Shaping an antibody interface on a DUF3489 protein

The target is a DUF3489 domain-containing protein from Alphaproteobacteria, and this sequence may be just one domain of it. The site is a mostly helical patch, with adjoining loops, that mixes charged and hydrophobic side chains.

Target: MARAQNVKTKTLSSETRKISTAATAATRETNKAATIVALLKSKRGATIPELMEATGWQSHSVRGFLAGALRTRHGLEPVSDKRDGELRRYRAR

The binder is an antibody Fv, starting as: VH: QVQLVESGGGVVQPGRSLRLSCAASGFPFDYHGMHWVRQAPGKGLEWVALIRAFGAKAYYADSVKGRFTISRDNSKNTVYLQVNTLRAEDTALYYCARHLLTDSTPDNLYLDYWGQGTLVTVSS VL: QSVLTQPPSVSAAPGQMVTISCSGSSSNIGSNGVSWYQHLPGTAPKLLIYDNNKRPSGIPDRFSGSKSGTSVTLGITGLQTGDEADYYCGTWDNSLNAGVFGGGTKLTVL

Predicted complex (target, then binder):
């Protein structure tokens, strides 16, 4: 029963754990997208490395979000500029 | 000019606590993860903790899990390390270091700026 | 008993070259980029190399890095007496979910 207490405590039954894990994962991805949108709407905007740091996403995932989901899911248009010697900085309108 | 200035070290007895602070300036602090790294006398560098930019995710070395808490106050450009239940082996110079932003995975150990450290001595 | 293994010391004469090795595993060097640090006594560590072979601004090209499998090497050419320091490799370990350093290598310039 110590194992069953663990199984009940850890028994976070396998169904309950699966449901909780899936909901937590979906919430985290929604929060990450909201984080990108907030940074892109800010006065400073953000570079690709800054967006990667803020989300934990790989470069290709951040770039894919800017190229697709920002418009299709959030109704925003990505704009950017690049000053000599600096990284490209993205914003959303 | 990036600056990182640690404070809050001192001499304490085993089992006591301290809060270390690292004041940051000269860069957009909110956008960077921040690390603590320590060096015990006569030993090498030991990574201690990381706090990410946004999302509040933190990581800890096994040697300090459950005893140390890293946190940040972005309104003050400051990262903290709460060091609880101090042991003799926690005696070290504690450095604050900035996470370098790259287009590689964010899970890396590239520390481009360091402070001068704050000394914690745990002795009876 | 560092997760990453470095020789404890190396030495060479001024003007010569030296290499410093750092060995790890598939969970760290084999999966993630490596950084190298110079630690002069009484100062903060300084980043020399990141992502295996990239130099930050201000680091001269006589410092170089390379990676093969789960091992990396720091190369220093044209040795100067001011290069006498401790050198550390560092990387992220996916198994530990933590940063890890080598035990350090003391370079003596004789």
């Amino acid at each position: 029963m110590a194992r069953a207490q663990n199984v009940k405590t850890k028994t976070l039954s396998s169904e309950t754990r699966k449901i909780s894990t899936a909901a937590t994962a979906a919430t985290r991805e929604t929060n990450k997208a909201a984080t990108i949108v907030a940074l892109l709407k800010s006065k400073r905007g953000a570079t690709i490395p800054e967006l990667m740091e803020a989300t934990g996403w790989q470069s290709h995932s951040v770039r894919g979000f800017l190229a697709g989901a920002l418009r299709t899911r959030h109704g925003l248009e990505p704009v950017s500029d690049k000053r000599d010697g600096e990284l490209r900085r993205y914003r959303a309108r | 000019q990036v600056q990182l200035v640690e404070s809050g070290g001192g001499v304490v007895q085993p089992g006591r606590s301290l809060r270390l602070s690292c004041a940051a300036s000269g860069f957009p602090f909110d956008y960077h993860g921040m690390h603590w790294v320590r060096q015990a006398p006569g030993k090498g560098l030991e990574w201690v903790a990381l706090i990410r930019a946004f999302g509040a995710k933190a990581y800890y070395a096994d040697s300090v899990k459950g005893r140390f808490t890293i946190s940040r106050d972005n309104s003050k450009n400051t990262v903290y390390l709460q060091v609880n239940t101090l042991r003799a082996e926690d005696t070290a110079l504690y450095y604050c270091a900035r996470h370098l932003l790259t287009d590689s995975t964010p899970d890396n150990l590239y520390l481009d700026y360091w402070g001068q450290g704050t000394l914690v001595t745990v002795s009876s | 008993q560092s997760v990453l293994t470095q020789p404890p010391s190396v030495s060479a004469a001024p003007g010569q070259m030296v290499t410093i090795s750092c060995s790890g595993s598939s969970s760290n060097i084999g999966s993630n980029g490596v950084s190298w640090y110079q630690h002069l006594p009484g100062t903060a560590p300084k980043l020399l190399i990141y992502d295996n072979n990239k130099r930050p601004s201000g680091i001269p090209d006589r410092f170089s890095g390379s990676k093969s499998g789960t091992s990396v090497t720091l190369g220093i050419t044209g040795l100067q007496t001011g290069d006498e320091a401790d050198y550390y490799c560092g990387t992220w370990d996916n198994s530990l979910n933590a940063g890890v350093f080598g035990g350090g290598t003391k370079l003596t310039v004789l």

Every structure and binding effect here comes from a prediction model's assessment of the interface, not from experiment. Numbering is sequential along each chain. Antibody residues are marked VH or VL, and unmarked residues belong to the target. Each step is built on and compared with the incumbent, the best design so far.

Step 1 pairs VH P28M with VH G33N, both in CDR-H1, and is expected to hurt badly. VH Pro28 originally rests against Arg44, and the backbone of VH Gly33 hydrogen-bonds to Glu53. The variant cannot be placed reliably, so its contacts are unknown, though a side chain at VH 33 might crowd that close backbone approach.

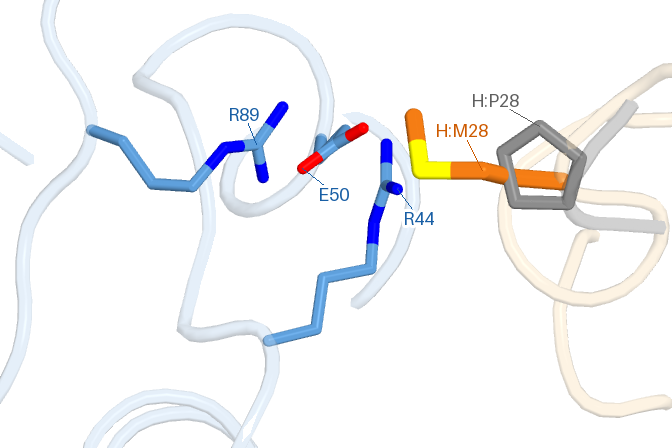
VH P28M laid onto the earlier pose near Arg44, Glu50 and Arg89, with the old side chain gray, the new one orange and target residues blue. Dashes in these pictures mark polar contacts in a single prediction; a bond that most other predictions lack is treated as absent in the text.

Step 2, VH R52V with VH L101Y, underperforms severely in silico. Valine cannot make the salt bridge from VH Arg52 in CDR-H2 to Glu53, and tyrosine adds bulk where VH Leu101 in CDR-H3 lies against Glu50 and Glu53. Either could explain why no dependable complex emerges.

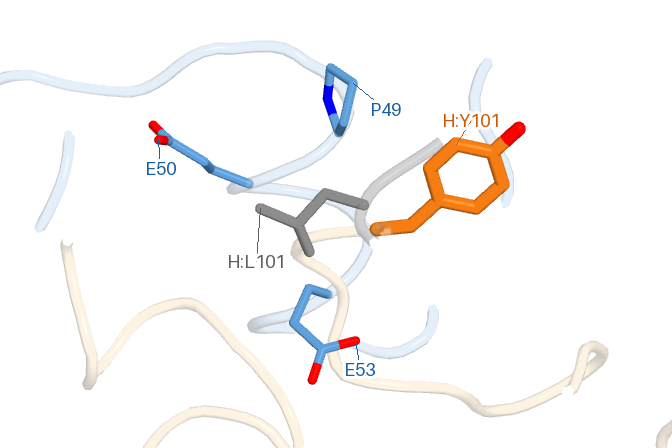
VH L101Y laid onto the earlier pose beside Pro49, Glu50 and Glu53.

In step 3, VH L101W and VH D103L are expected to give a weaker binder. The placement is uncertain here too. Tryptophan may be too large for the leucine's spot, while the other substitution removes an acid that only grazes Pro49, Met52 and Ser59.

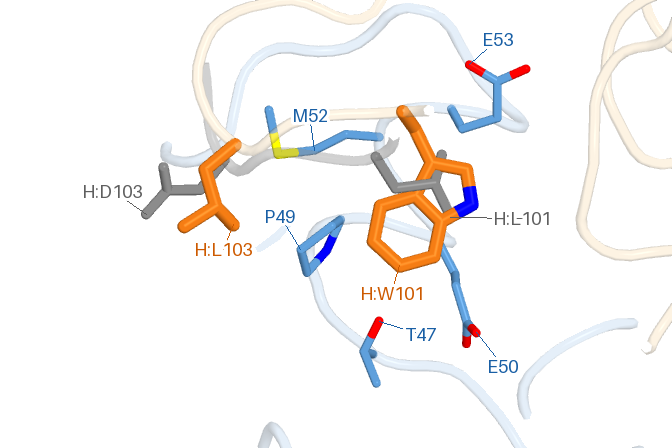
VH D103L and VH L101W with Thr47, Pro49, Glu50, Met52 and Glu53.

Step 4 combines VH P28D and VH G55I and is expected to help. The aspartate turns a simple contact with Arg44 into a salt bridge. In CDR-H2, where glycine had no steady partner, isoleucine now leans on Lys32, whose long carbon chain can suit a hydrophobic neighbor. VH Tyr31 also trades a hydrogen bond to the Gly45 backbone for one to Arg44. Both substitutions are carried forward.

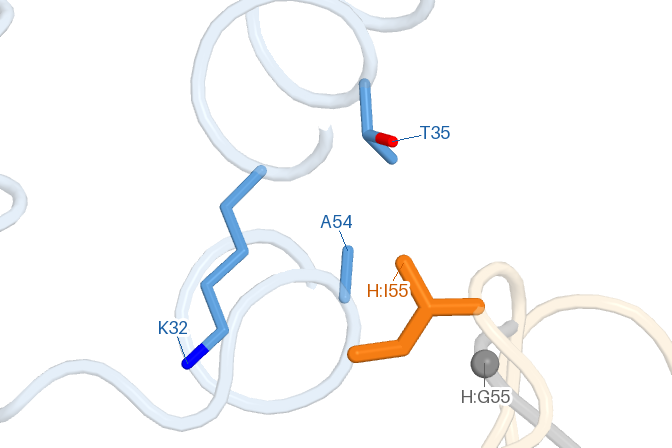
VH G55I with Lys32, Thr35 and Ala54.

Step 5 brings VH G33K and VH S104Y, and the result is expected to be a far weaker binder. Lysine might seem a natural partner for Glu53, but no trustworthy arrangement appears. As in step 1, losing the glycine may obstruct its backbone hydrogen bond, although replacing VH Ser104, which just brushes Met52, could also matter.

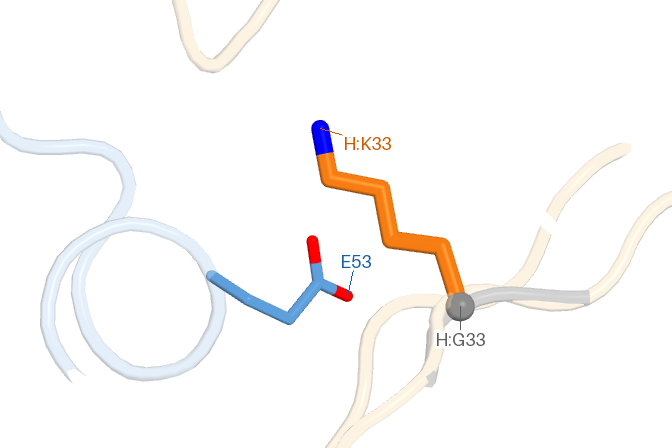
VH G33K laid onto the earlier pose next to Glu53.

With VH T102M and VH P106F, step 6 underperforms in silico. Methionine stays as marginal to Pro49 and Met52 as threonine was. VH Pro106 had nestled against the Gly56, Trp57 and Gln58 loop; phenylalanine reaches Met52 and Gly56 and makes a backbone hydrogen bond to Gln58, but leaves Trp57. The bond from VH Gly33 to Glu53 also disappears, and these losses may outweigh the gains.

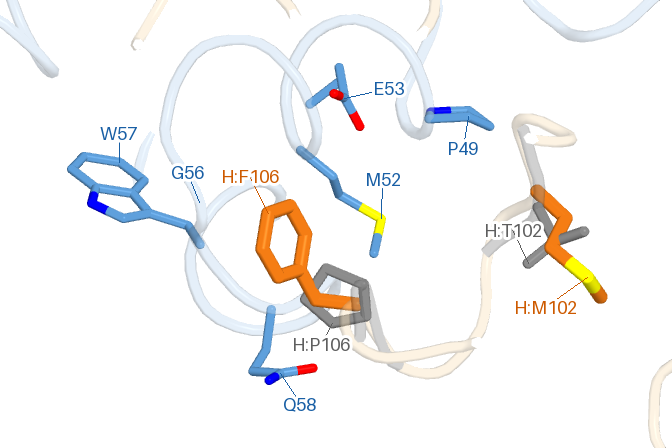
VH P106F and VH T102M, with the old binder laid onto the new pose, near Pro49, Met52, Glu53 and Gly56 to Gln58.

Step 7 introduces VH A53S and VH D103E, which are expected to make a stronger binder. Serine keeps alanine's backbone hydrogen bond to Glu53 and, while losing the packing there, adds a bond to the Ala54 backbone. Glutamate, one carbon longer than the loosely engaged aspartate, lies against Ile48 and Pro49, hydrogen-bonds to Ser59 and forms a salt bridge with Arg63. Extra reach is a plausible benefit, though the substitutions are not tested apart. This slightly repositioned design becomes the incumbent.

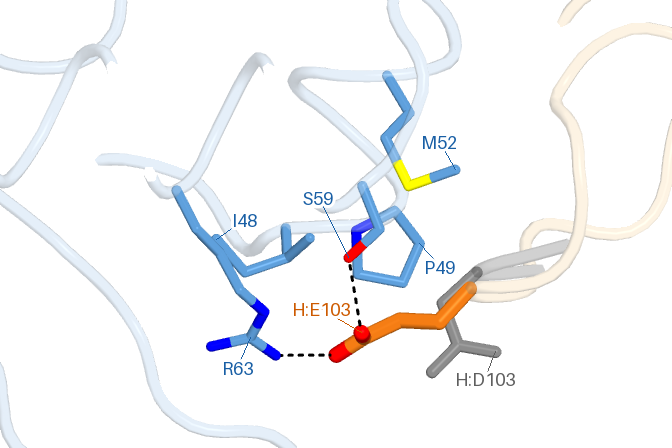
VH D103E with Ile48, Pro49, Met52, Ser59 and Arg63.

Step 8, VH K57E with VH T105S, outperforms the incumbent in silico. VH Lys57 sat near the like-charged Arg28, whereas glutamate forms a salt bridge with Lys32, probably turning repulsion into attraction. Serine gives up threonine's hydrogen bond to Gln58. As the antibody resettles, VH Arg52 exchanges its Glu53 salt bridge for contact with Gly56, and VH Ile55 reaches Thr55. Both substitutions stay.

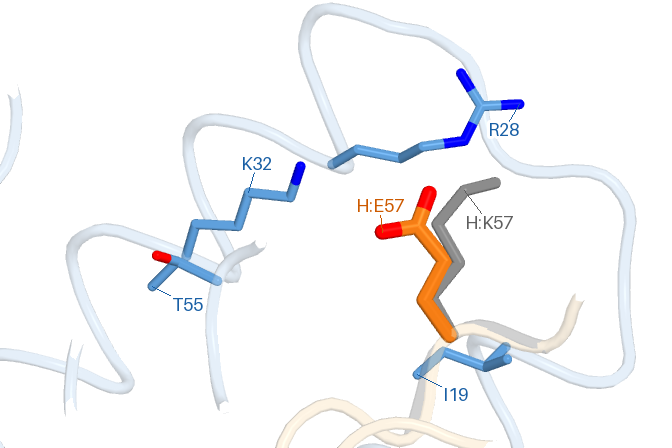
VH K57E, with the old binder laid onto the new pose, near Ile19, Arg28, Lys32 and Thr55.

Step 9 tries VH L101Y with VH E103T and is expected to hurt greatly. The antibody docks differently, and tyrosine keeps none of leucine's contacts with Pro49, Glu50 and Glu53. Threonine touches Pro49 and Glu50 but, short and neutral, loses the links to Ser59 and Arg63.

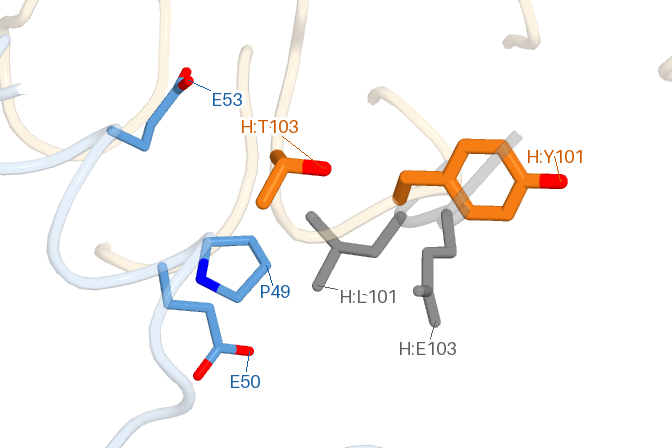
VH E103T and VH L101Y, with the old binder laid onto the new pose, near Pro49, Glu50 and Glu53.

VH H99K and VL N94S, in step 10, are expected to make little difference. In CDR-H3, lysine replaces histidine's hydrogen bond to Glu53 with a salt bridge, and VH Arg52 regains its own. VL 94 stays off the target. More charge pairing at Glu53 brings no evident reward, and the incumbent stands.

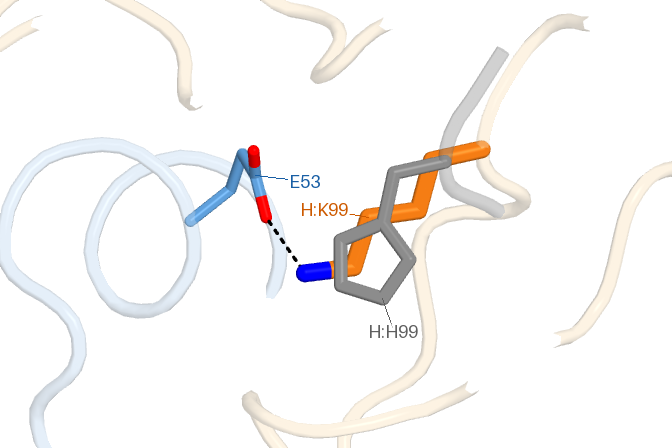
VH H99K beside Glu53.

Step 11 makes VH Y31N and VH A58W, and underperforms by a wide margin in silico. The tyrosine spans Leu39, Arg44 and Glu50, while the smaller asparagine keeps only Glu50. Tryptophan finds Asn6 and Lys8, outside the main site, where alanine touched nothing. That apparently cannot make up for the lost aromatic surface and the antibody's altered seating.

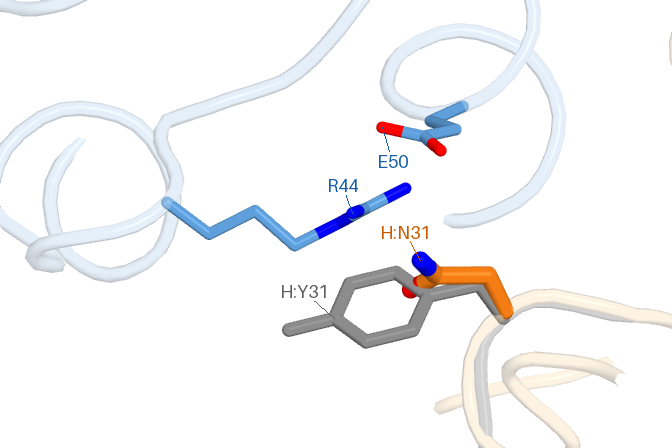
VH Y31N, with the old binder laid onto the new pose, near Arg44 and Glu50.

In step 12, VH E103K with VH P106Y is expected to yield a much weaker binder. Lysine touches Pro49 and Leu87, but puts a positive charge near Arg63 where a salt bridge used to be, which is probably costly. Tyrosine behaves like the earlier phenylalanine, gaining Met52 and losing Trp57.

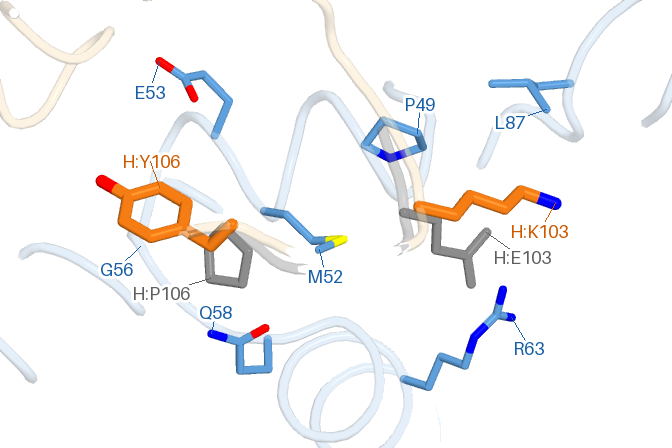
VH P106Y and VH E103K with Pro49, Met52, Glu53, Gly56, Gln58, Arg63 and Leu87.

Step 13 joins VH F54D to VH S105Y and is expected to hurt substantially. VH Phe54 covers Leu39 and Ala54, a hydrophobic patch ill suited to aspartate, which merely skims Thr35. Tyrosine finds no stable partner, losing even serine's light contact with Met52 and Gln58.

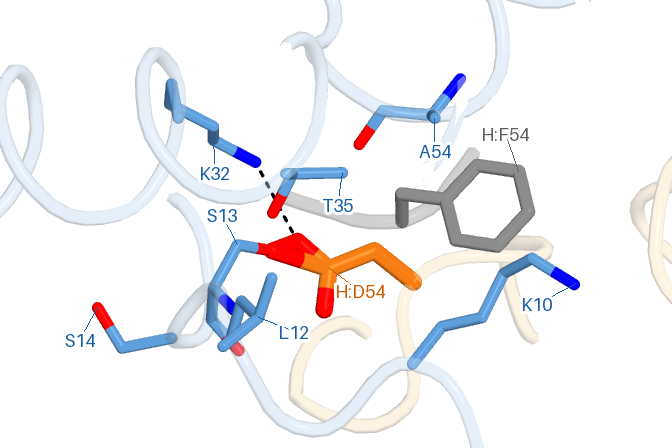
VH F54D with Lys10, Leu12, Ser13, Ser14, Lys32, Thr35 and Ala54.

Step 14, VH A56G with VL P56L, performs about the same in silico. Neither position holds the target before or after, which fits the outcome, although VH Ile55 slips off Thr55. Neither substitution is kept.

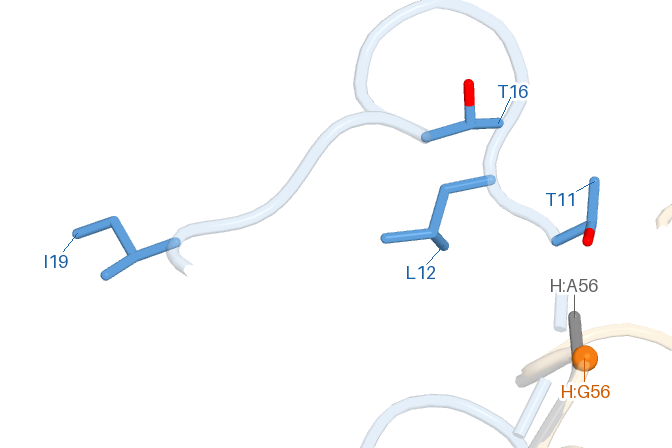
VH A56G with Thr11, Leu12, Thr16 and Ile19.

For step 15, VH R52H and VH E57A are expected to produce a weaker binder. Histidine hydrogen-bonds to Glu53 in place of arginine's contact with Gly56, while VH His99 loses its own bond to Glu53. Alanine abandons the Lys32 salt bridge, supporting the idea that an acid is useful at VH 57.

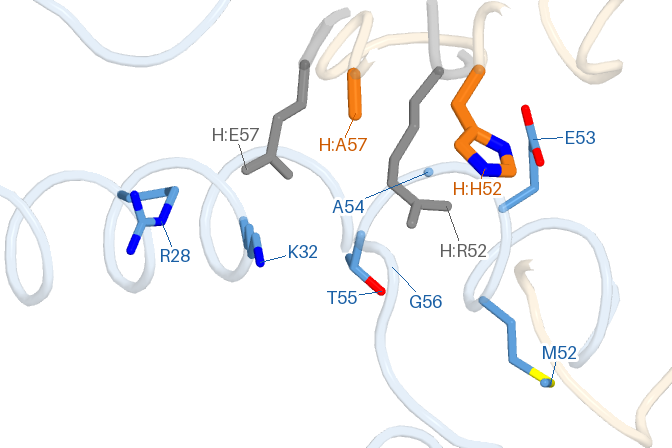
VH R52H and VH E57A with Arg28, Lys32 and Met52 to Gly56.

Step 16 combines VH E103L with VH S105Y and underperforms heavily in silico. There is no credible complex to inspect. Leucine cannot reproduce glutamate's polar bonds to Ser59 and Arg63, but the tyrosine at VH 105 also featured in step 13 and may share the blame.

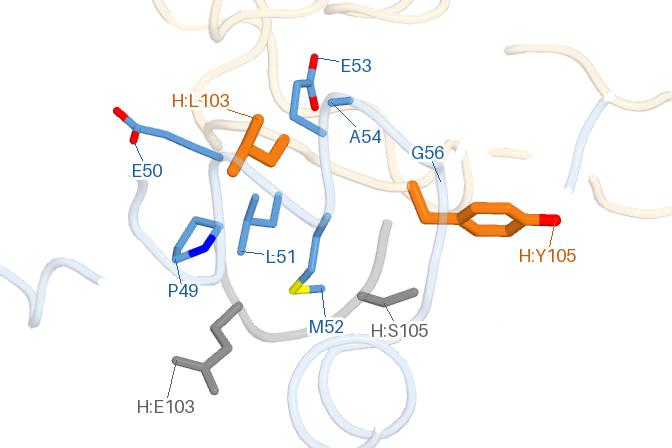
VH E103L and VH S105Y laid onto the earlier pose along Pro49 to Ala54 and Gly56.

VH A56S and VH P106Q make up step 17, which is expected to hurt. Serine, like alanine, stays clear of the target. Glutamine adds hydrogen bonds to Glu53 and, through its backbone, Gln58, yet loses Trp57 as both aromatic replacements did. Proline's compact ring and rigid backbone may suit this loop better than added polar contacts do.

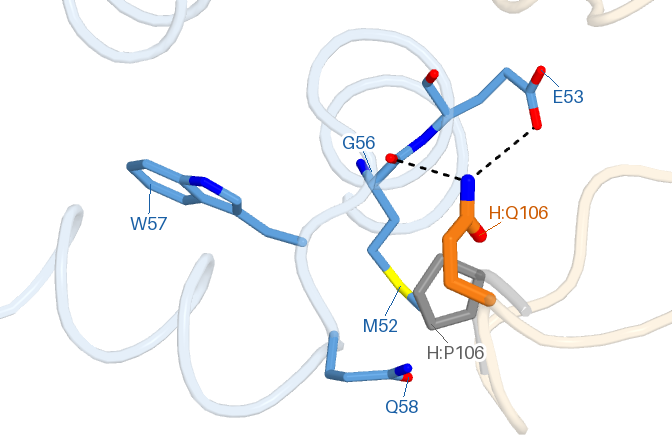
VH P106Q with Met52, Glu53, Gly56, Trp57 and Gln58.

Step 18 pairs VH S53K with VH F54H and is expected to give a far weaker binder. Lysine engages Glu53 but drops serine's bond to the Ala54 backbone. Histidine, more polar than phenylalanine, touches Ala54 and Thr55 but lets go of Leu39. Neighboring VH Ile55 also leaves Lys32 and Thr35, suggesting a wider disturbance of CDR-H2.

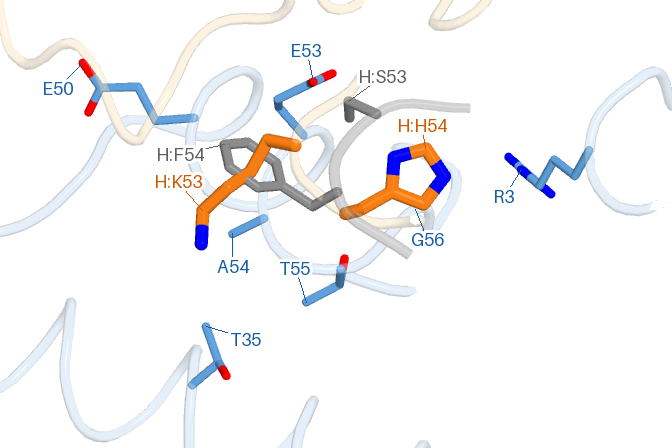
VH F54H and VH S53K with Arg3, Thr35, Glu50 and Glu53 to Gly56.

The best design overall is the one from step 8, carrying VH P28D, A53S, G55I, K57E, D103E and T105S. Its interface is confidently modelled, and it is expected to be a far stronger binder than the start.

Final design: VH: QVQLVESGGGVVQPGRSLRLSCAASGFDFDYHGMHWVRQAPGKGLEWVALIRSFIAEAYYADSVKGRFTISRDNSKNTVYLQVNTLRAEDTALYYCARHLLTESSPDNLYLDYWGQGTLVTVSS VL: QSVLTQPPSVSAAPGQMVTISCSGSSSNIGSNGVSWYQHLPGTAPKLLIYDNNKRPSGIPDRFSGSKSGTSVTLGITGLQTGDEADYYCGTWDNSLNAGVFGGGTKLTVL

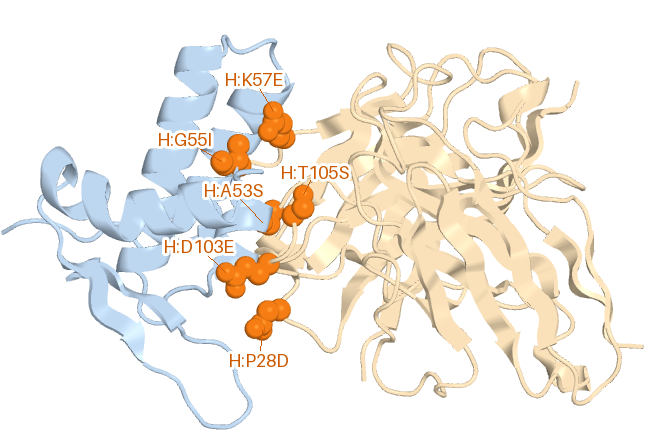
The whole final complex, with the target pale blue, the binder pale orange and side chains that differ from the start as orange spheres.

Since substitutions always come in pairs, individual preferences remain inferences. The predictions favor an interface carried by VH, with acids facing the target's basic residues: VH Asp28 for Arg44, VH Glu57 for Lys32, and the long VH Glu103 for Arg63 and Ser59. They favor aromatic rings at VH Tyr31 and VH Phe54 around Leu39, and aliphatic side chains at VH Ile55, against Lys32, Thr35 and Thr55, and at VH Leu101, against Pro49, Glu50 and Glu53. VH Pro106 suits the Trp57 loop, VH Ser53 bonds to the Ala54 backbone, and hydrogen bonds from VH Gly33 and VH His99 appear sufficient for Glu53.

The predictions disfavor replacing VH Gly33 or VH Pro106, putting large aromatics at VH 101 or VH 105, making VH 54 polar, shrinking VH Tyr31, and placing a neutral or positive residue at VH 103.